# Shaping a nanobody against a DUF4258 protein

The target is a small DUF4258 domain-containing protein from Gemmataceae, and the sequence may represent just one domain.

Target sequence: MAQFLWIDWNQAKLAMHHLSTDEVEFAWEHRRDVAEWDEPEPGVESYGRVPNGRWVKIIWRHNGLGDEDLVFVITAYHVPVPPGRINH

The site spans a patch of beta strands, the loops around them and a neighboring helix. The binder is a nanobody, which meets this surface with its three CDR loops and part of its framework.

Starting nanobody: QVQLQESGGGLVQAGGSLRVSCAASGRTSDILVMAWFRQAPGKEREFLAAMTNRGKALYGDSVRGRFTISRDYAKNSVDLQLDGLRPEDTAVYYCAARVVDISSPFGTLKDYWGQGTQVTVSS

Residues are numbered sequentially along each chain, not by an antibody scheme, and mutations are always in the binder. All structures and effects on binding described here are computed predictions, with no laboratory measurement behind them.

## The strand surface and the CDR3 contacts

The first candidate makes K56R in CDR2, where the lysine rests against target Gln3. Predicted affinity is essentially unchanged. Arginine keeps that contact, suggesting that either long, positive side chain serves. The starting nanobody remains the best design so far, and only improvements are carried forward.

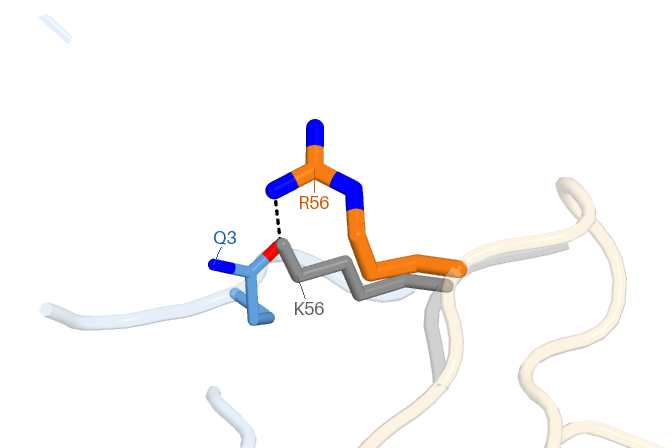
K56R beside target Gln3, with the old side chain gray, the new one orange and target residues blue. These views use one predicted model apiece and draw its polar contacts as dashes; the text follows the consensus of the predictions, so the two can differ.

The next candidate pairs R98L and G107Y in CDR3. Arg98 hydrogen-bonds to the backbone of target Asn63 and Gly64 and leans on Leu65, while the Gly107 backbone bonds to target Arg61. Predicted affinity is lower, and no reliable binding arrangement emerges. Leucine cannot make arginine's side-chain bonds, and tyrosine may not fit where glycine sits; either could be responsible.

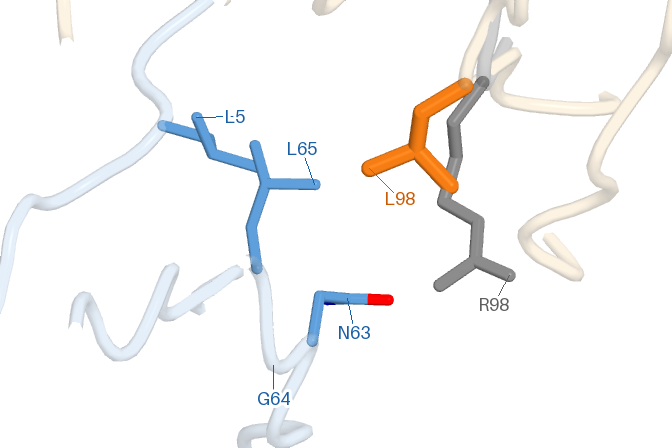
R98L with target Leu5, Asn63, Gly64 and Leu65.

L32I alters a CDR1 leucine that lies on target Leu5, Ile7 and Phe72. The change leaves predicted affinity about level. Isoleucine packs only against Leu5, but keeping a similarly sized side chain on this hydrophobic patch appears sufficient.

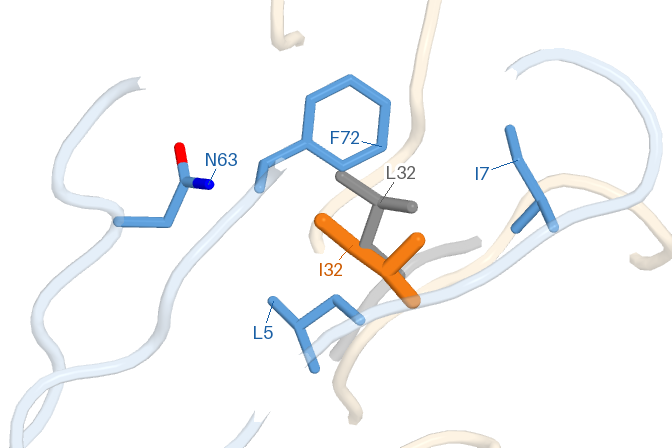
L32I with target Leu5, Ile7, Asn63 and Phe72.

L32F, T52W, S104I and P105Q come together. Leu32 covers that same patch, Thr52 touches target Leu5, Ser104 grazes target Trp9, and the Pro105 backbone bonds to target Lys13. Predicted affinity is much lower. The complex cannot be placed with confidence. Large rings may crowd Leu5, or losing proline may loosen CDR3, but the causes cannot be separated.

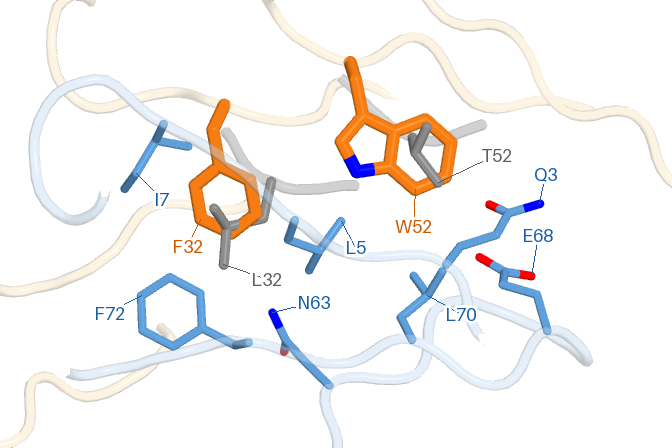
L32F and T52W with target residues including Leu5, Ile7, Leu70 and Phe72.

L32I returns with L58V, which shortens a CDR2 residue lying against target Glu68 and Leu70. There is little difference in predicted affinity. Ile32 now only brushes its patch, Val58 keeps Glu68 but loses Leu70, and binder Thr108 loses its hydrogen bond to target Glu41. Some loosening is apparently tolerated.

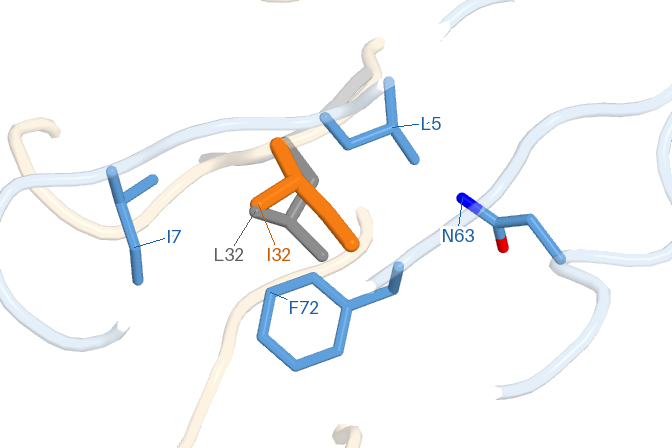
L32I with target Leu5, Ile7, Asn63 and Phe72.

L32M and V33L change adjacent CDR1 residues, the first on target Leu5, Ile7 and Phe72, the second on target Leu65 and Leu70. Predicted affinity holds steady. Flexible methionine keeps leucine's partners, while Leu33 trades Leu70 for Leu5. One hydrophobic arrangement seems to replace another of similar value.

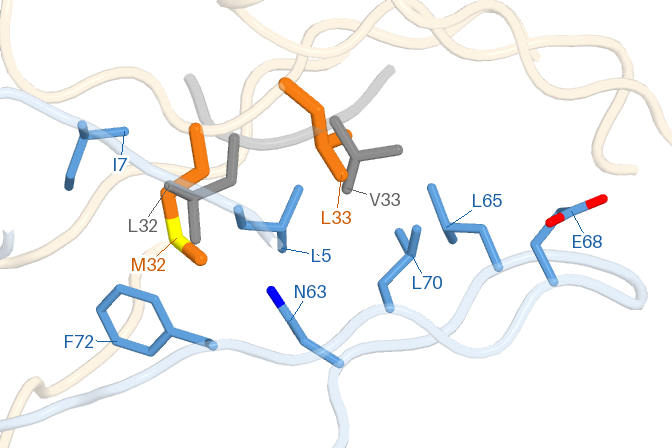
L32M and V33L with target residues including Leu5, Ile7, Leu65, Leu70 and Phe72.

V33A trims the valine touching target Leu65 and Leu70, and G107D replaces the glycine bonded to target Arg61. The result is a far lower predicted affinity, with no dependable model of the complex. Alanine may leave a gap, and aspartate may lack room despite the attractive positive charge nearby.

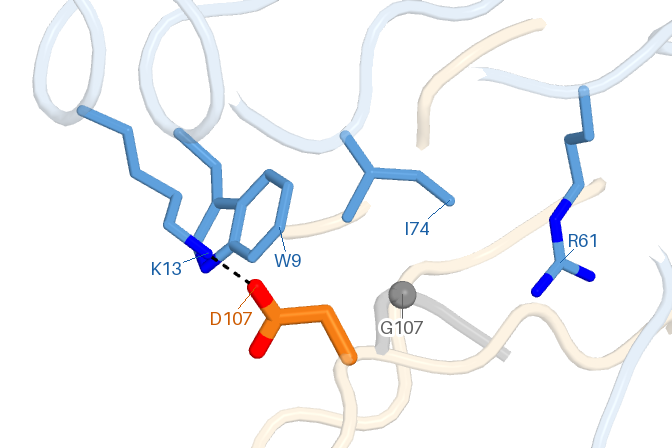
G107D with target Trp9, Lys13, Arg61 and Ile74.

## CDR3 beside the target's Glu41 loop

The following candidate combines V33L, K56R, F106W and T108G. Val33 touches target Leu65 and Leu70, and Lys56 touches target Gln3. Phe106 lies on target Pro40 and Glu41 with its backbone bonded to Arg61, and Thr108 hydrogen-bonds to that glutamate. Predicted affinity barely moves. Trp106 reaches target Trp37 as well, but Gly108 gives up the hydrogen bond and Leu33 loses Leu70. Gains and losses may cancel.

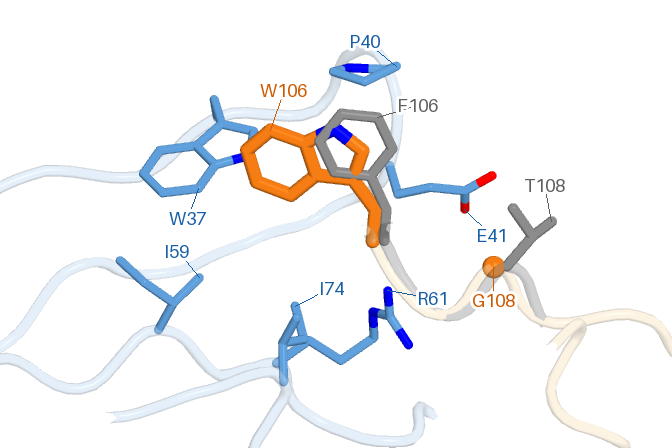
F106W and T108G with target residues including Trp37, Pro40, Glu41 and Arg61.

A50S changes a CDR2 alanine that skims target Glu68, and L109I changes a leucine packed against target Arg61 and Asn63. Predicted affinity comes out similar. Ser50 stays at the fringe of contact and Ile109 keeps both partners. Binder Arg98 and Thr108 lose some hydrogen bonding, but preserving size seems to preserve the fit.

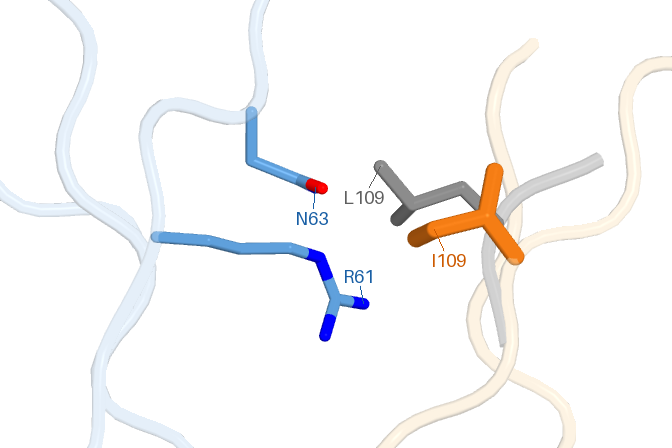
L109I with target Arg61 and Asn63.

## CDR1 and CDR2 around target Ile7

D30N, L32I, A35T and I102V arrive as a group. Asp30 has no stable partner, Leu32 covers target Leu5, Ile7 and Phe72, Ala35 touches target Leu65, and Ile102 packs on target Trp9 and bonds to it through the backbone. Predicted affinity is higher, making this the best design so far.

Asn30 now meets Ile7, Ile32 retains Leu5 and Phe72, Thr35 only grazes Leu65, and Val102 keeps the Trp9 packing without the bond. Binder Arg64 gains a salt bridge to target Asp67, although binder Asp61 also nears that like charge. Neutral asparagine may settle against hydrophobic Ile7 more easily than aspartate, but no single mutation can be credited. All four carry forward.

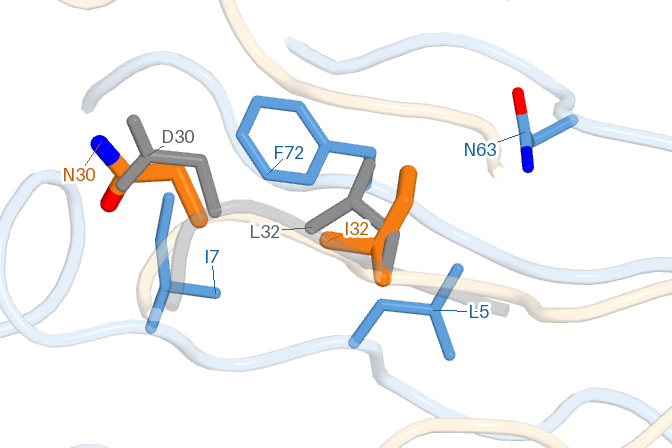
L32I and D30N with target Leu5, Ile7, Asn63 and Phe72.

On this new background, I32F replaces the isoleucine on target Leu5 and Phe72, and T108N replaces the threonine against target Glu41. This lowers predicted affinity and leaves the binding mode uncertain. Both candidates with Phe32 have fared poorly, hinting that a rigid ring fits badly there, though neither tests it alone.

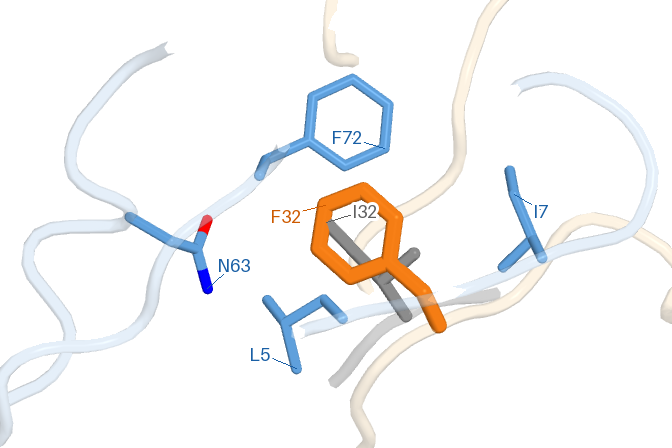
I32F with target Leu5, Ile7, Asn63 and Phe72.

K56R is next paired with T108G. Lys56 now touches target Gln3 and forms a salt bridge with Glu68, while Thr108 rests on target Glu41. Predicted affinity stays about the same. Arg56 keeps both interactions and bonds to the backbone of target Met1, but Gly108 hardly reaches Glu41 and binder Arg64 loses its salt bridge. Again, threonine at 108 looks dispensable.

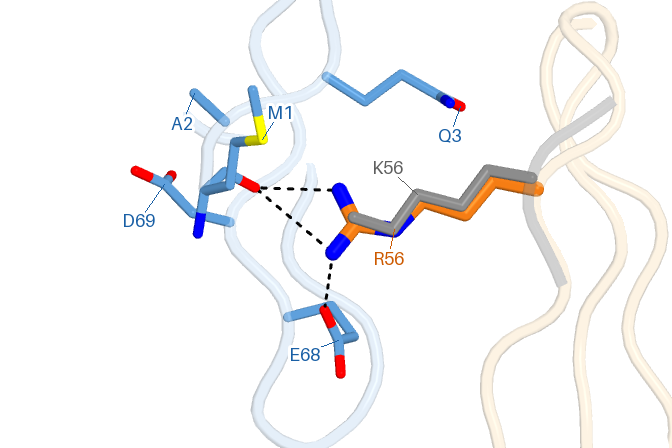
K56R with target residues including Met1, Gln3 and Glu68.

Another candidate joins K56R to N53Q. Lys56 has its Gln3 and Glu68 contacts, and Asn53 hydrogen-bonds to the backbone of target Trp6. The pair gives higher predicted affinity and enters the best design so far. Gln53 trades the bond for packing on target Ile7, which binder Ile32 also reaches, and binder Arg54 gains a hydrogen bond to target Gln11. Arg56 only brushes Gln3. Since K56R alone was neutral earlier, the longer glutamine is the likelier contributor, perhaps by resettling CDR2.

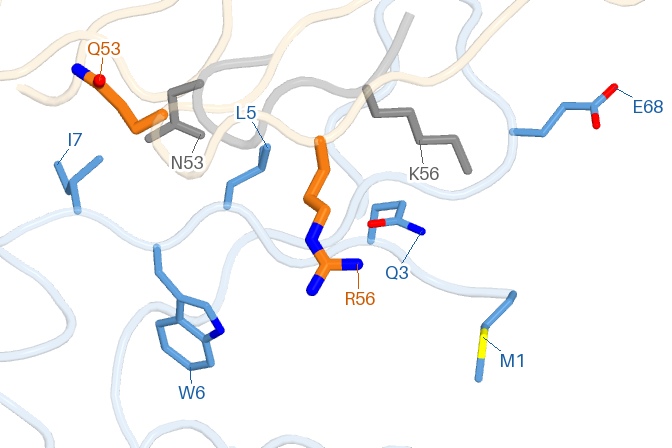
N53Q and K56R with target residues including Gln3, Trp6, Ile7 and Glu68.

## CDR3 and the flanks of the interface

I32L restores the original leucine over target Leu5, Ile7 and Phe72, while F106W enlarges the ring on target Pro40 and Glu41. Predicted affinity ends up lower. Leu32 keeps the same partners, but Trp106 touches only Pro40. Both residues were tolerated earlier, so their effect probably depends on the surrounding mutations.

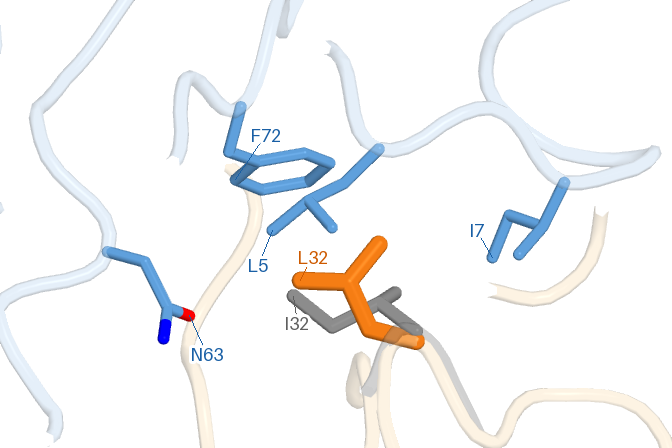
I32L with target Leu5, Ile7, Asn63 and Phe72.

F106L alone replaces the phenylalanine on target Pro40 and Glu41. Predicted affinity is higher, and Leu106 joins the best design so far. Leucine packs only against Glu41, so extra contact does not explain the gain. A smaller side chain may sit more comfortably beside this loop, consistent with tryptophan bringing no improvement in either candidate that contains it.

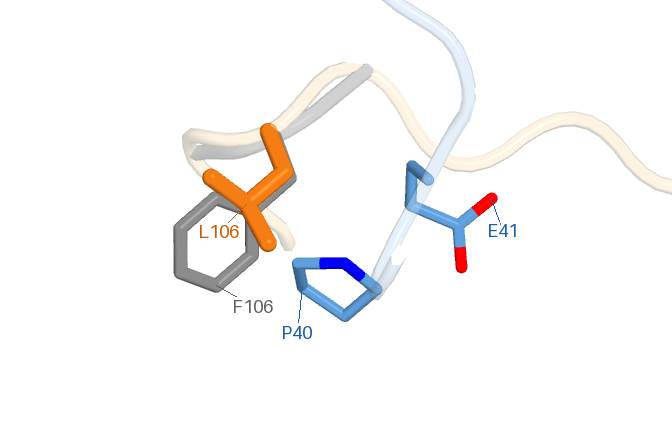
F106L with target Pro40 and Glu41.

S104T changes the serine grazing target Trp9, and L109P changes a leucine that now packs against target Arg61 and Phe72. Lower predicted affinity follows. Thr104 remains marginal, Pro109 loses Phe72, and binder Val100 loses its packing on Trp9. Because isoleucine was tolerated at 109, proline's short reach and constrained backbone are plausible causes, though S104T may contribute.

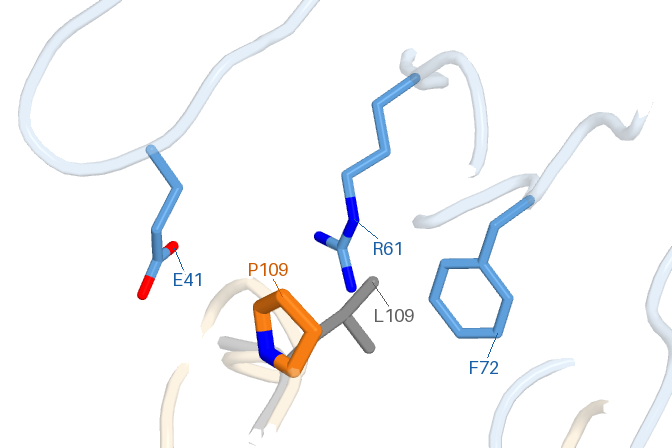
L109P with target Glu41, Arg61 and Phe72.

S29D and Y59F concern a CDR1 serine that skims target Ile7 and a CDR2 tyrosine with no lasting target contact. With both, predicted affinity is higher, and they become part of the best design so far. Neither new residue holds a steady contact, yet binder Arg54 gains packing on target Thr21 and Leu106 reaches target Pro40. The effect may be indirect, through loop positioning; the contacts do not settle it.

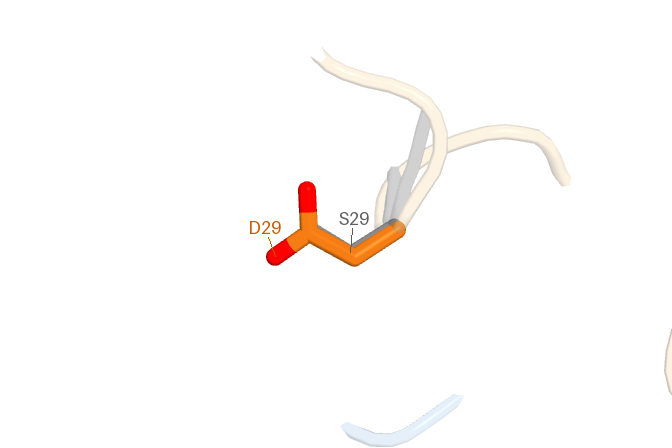
S29D, with no target residue close enough to be drawn.

G107L adds a side chain where glycine lightly touches target Trp9, Phe72 and Ile74. Predicted affinity is much lower. Leu107 packs on Trp9 and Ile74 and bonds to target Arg61 through its backbone, but binder Arg98 loses a hydrogen bond to target Asn63. This isolated mutation, alongside the candidates with tyrosine and aspartate, suggests that CDR3 needs glycine's small size or backbone freedom here.

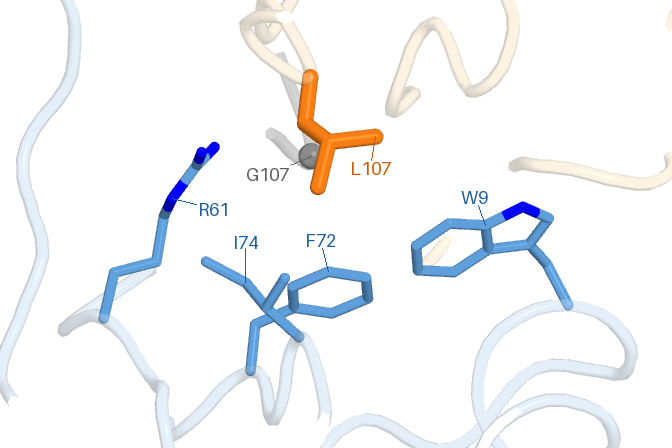
G107L with target Trp9, Arg61, Phe72 and Ile74.

A50F enlarges an alanine that now just reaches target Leu70. The candidate has a far lower predicted affinity. Phe50 contacts target Gln3, Glu68 and Leu70, while binder Leu58 loses Leu70 and binder Phe47 loses target Asp67. Serine was tolerated at 50, so the ring probably intrudes on space its neighbors need.

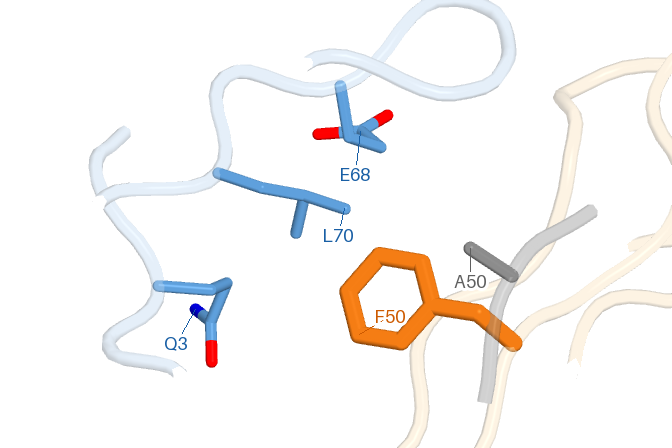
A50F with target Gln3, Glu68 and Leu70.

## The assembled interface

The overall best design is the candidate that introduced S29D and Y59F, which also carries D30N, L32I, A35T, N53Q, K56R, I102V and F106L. Its interface is modelled with confidence, and its predicted affinity is much higher than the starting nanobody's.

Final nanobody: QVQLQESGGGLVQAGGSLRVSCAASGRTDNIIVMTWFRQAPGKEREFLAAMTQRGRALFGDSVRGRFTISRDYAKNSVDLQLDGLRPEDTAVYYCAARVVDVSSPLGTLKDYWGQGTQVTVSS

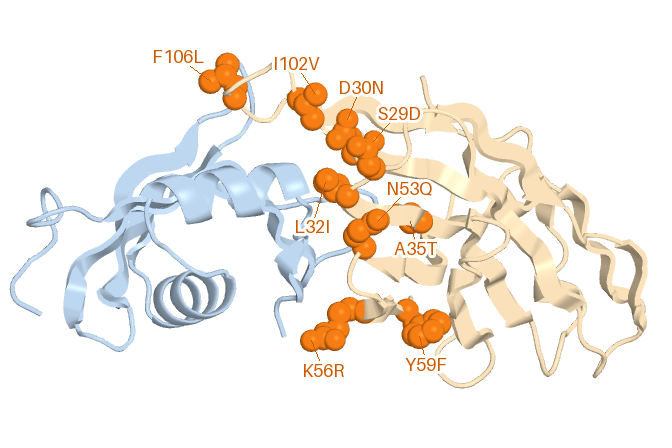
The final complex, with the target pale blue, the binder pale orange and side chains that differ from the start as orange spheres.

The predictions favor medium-sized, nonaromatic side chains over the target's hydrophobic center. Binder Ile32 covers target Leu5, Ile7 and Phe72, supported by Val33, Thr52 and Gln53. Binder Val100 and Val102 meet target Trp9, and binder Leu109 lies against target Arg61 and Phe72. Beside target Pro40 and Glu41, leucine is preferred to phenylalanine at 106.

Around that center, the modelled complex uses long polar side chains: binder Arg98 bonds to target Asn63, and binder Arg54 to target Gln11 and Thr21, though neither arginine is tested alone. Framework Phe37 and Phe47 rest on the target loop from Leu65 to Asp67. Binder positions 56 and 108 appear more forgiving.

The predictions most clearly favor keeping glycine at 107 and a small residue at 50, where added bulk creates contacts yet sharply lowers predicted affinity. Less certainly, they argue against phenylalanine at 32 and proline at 109.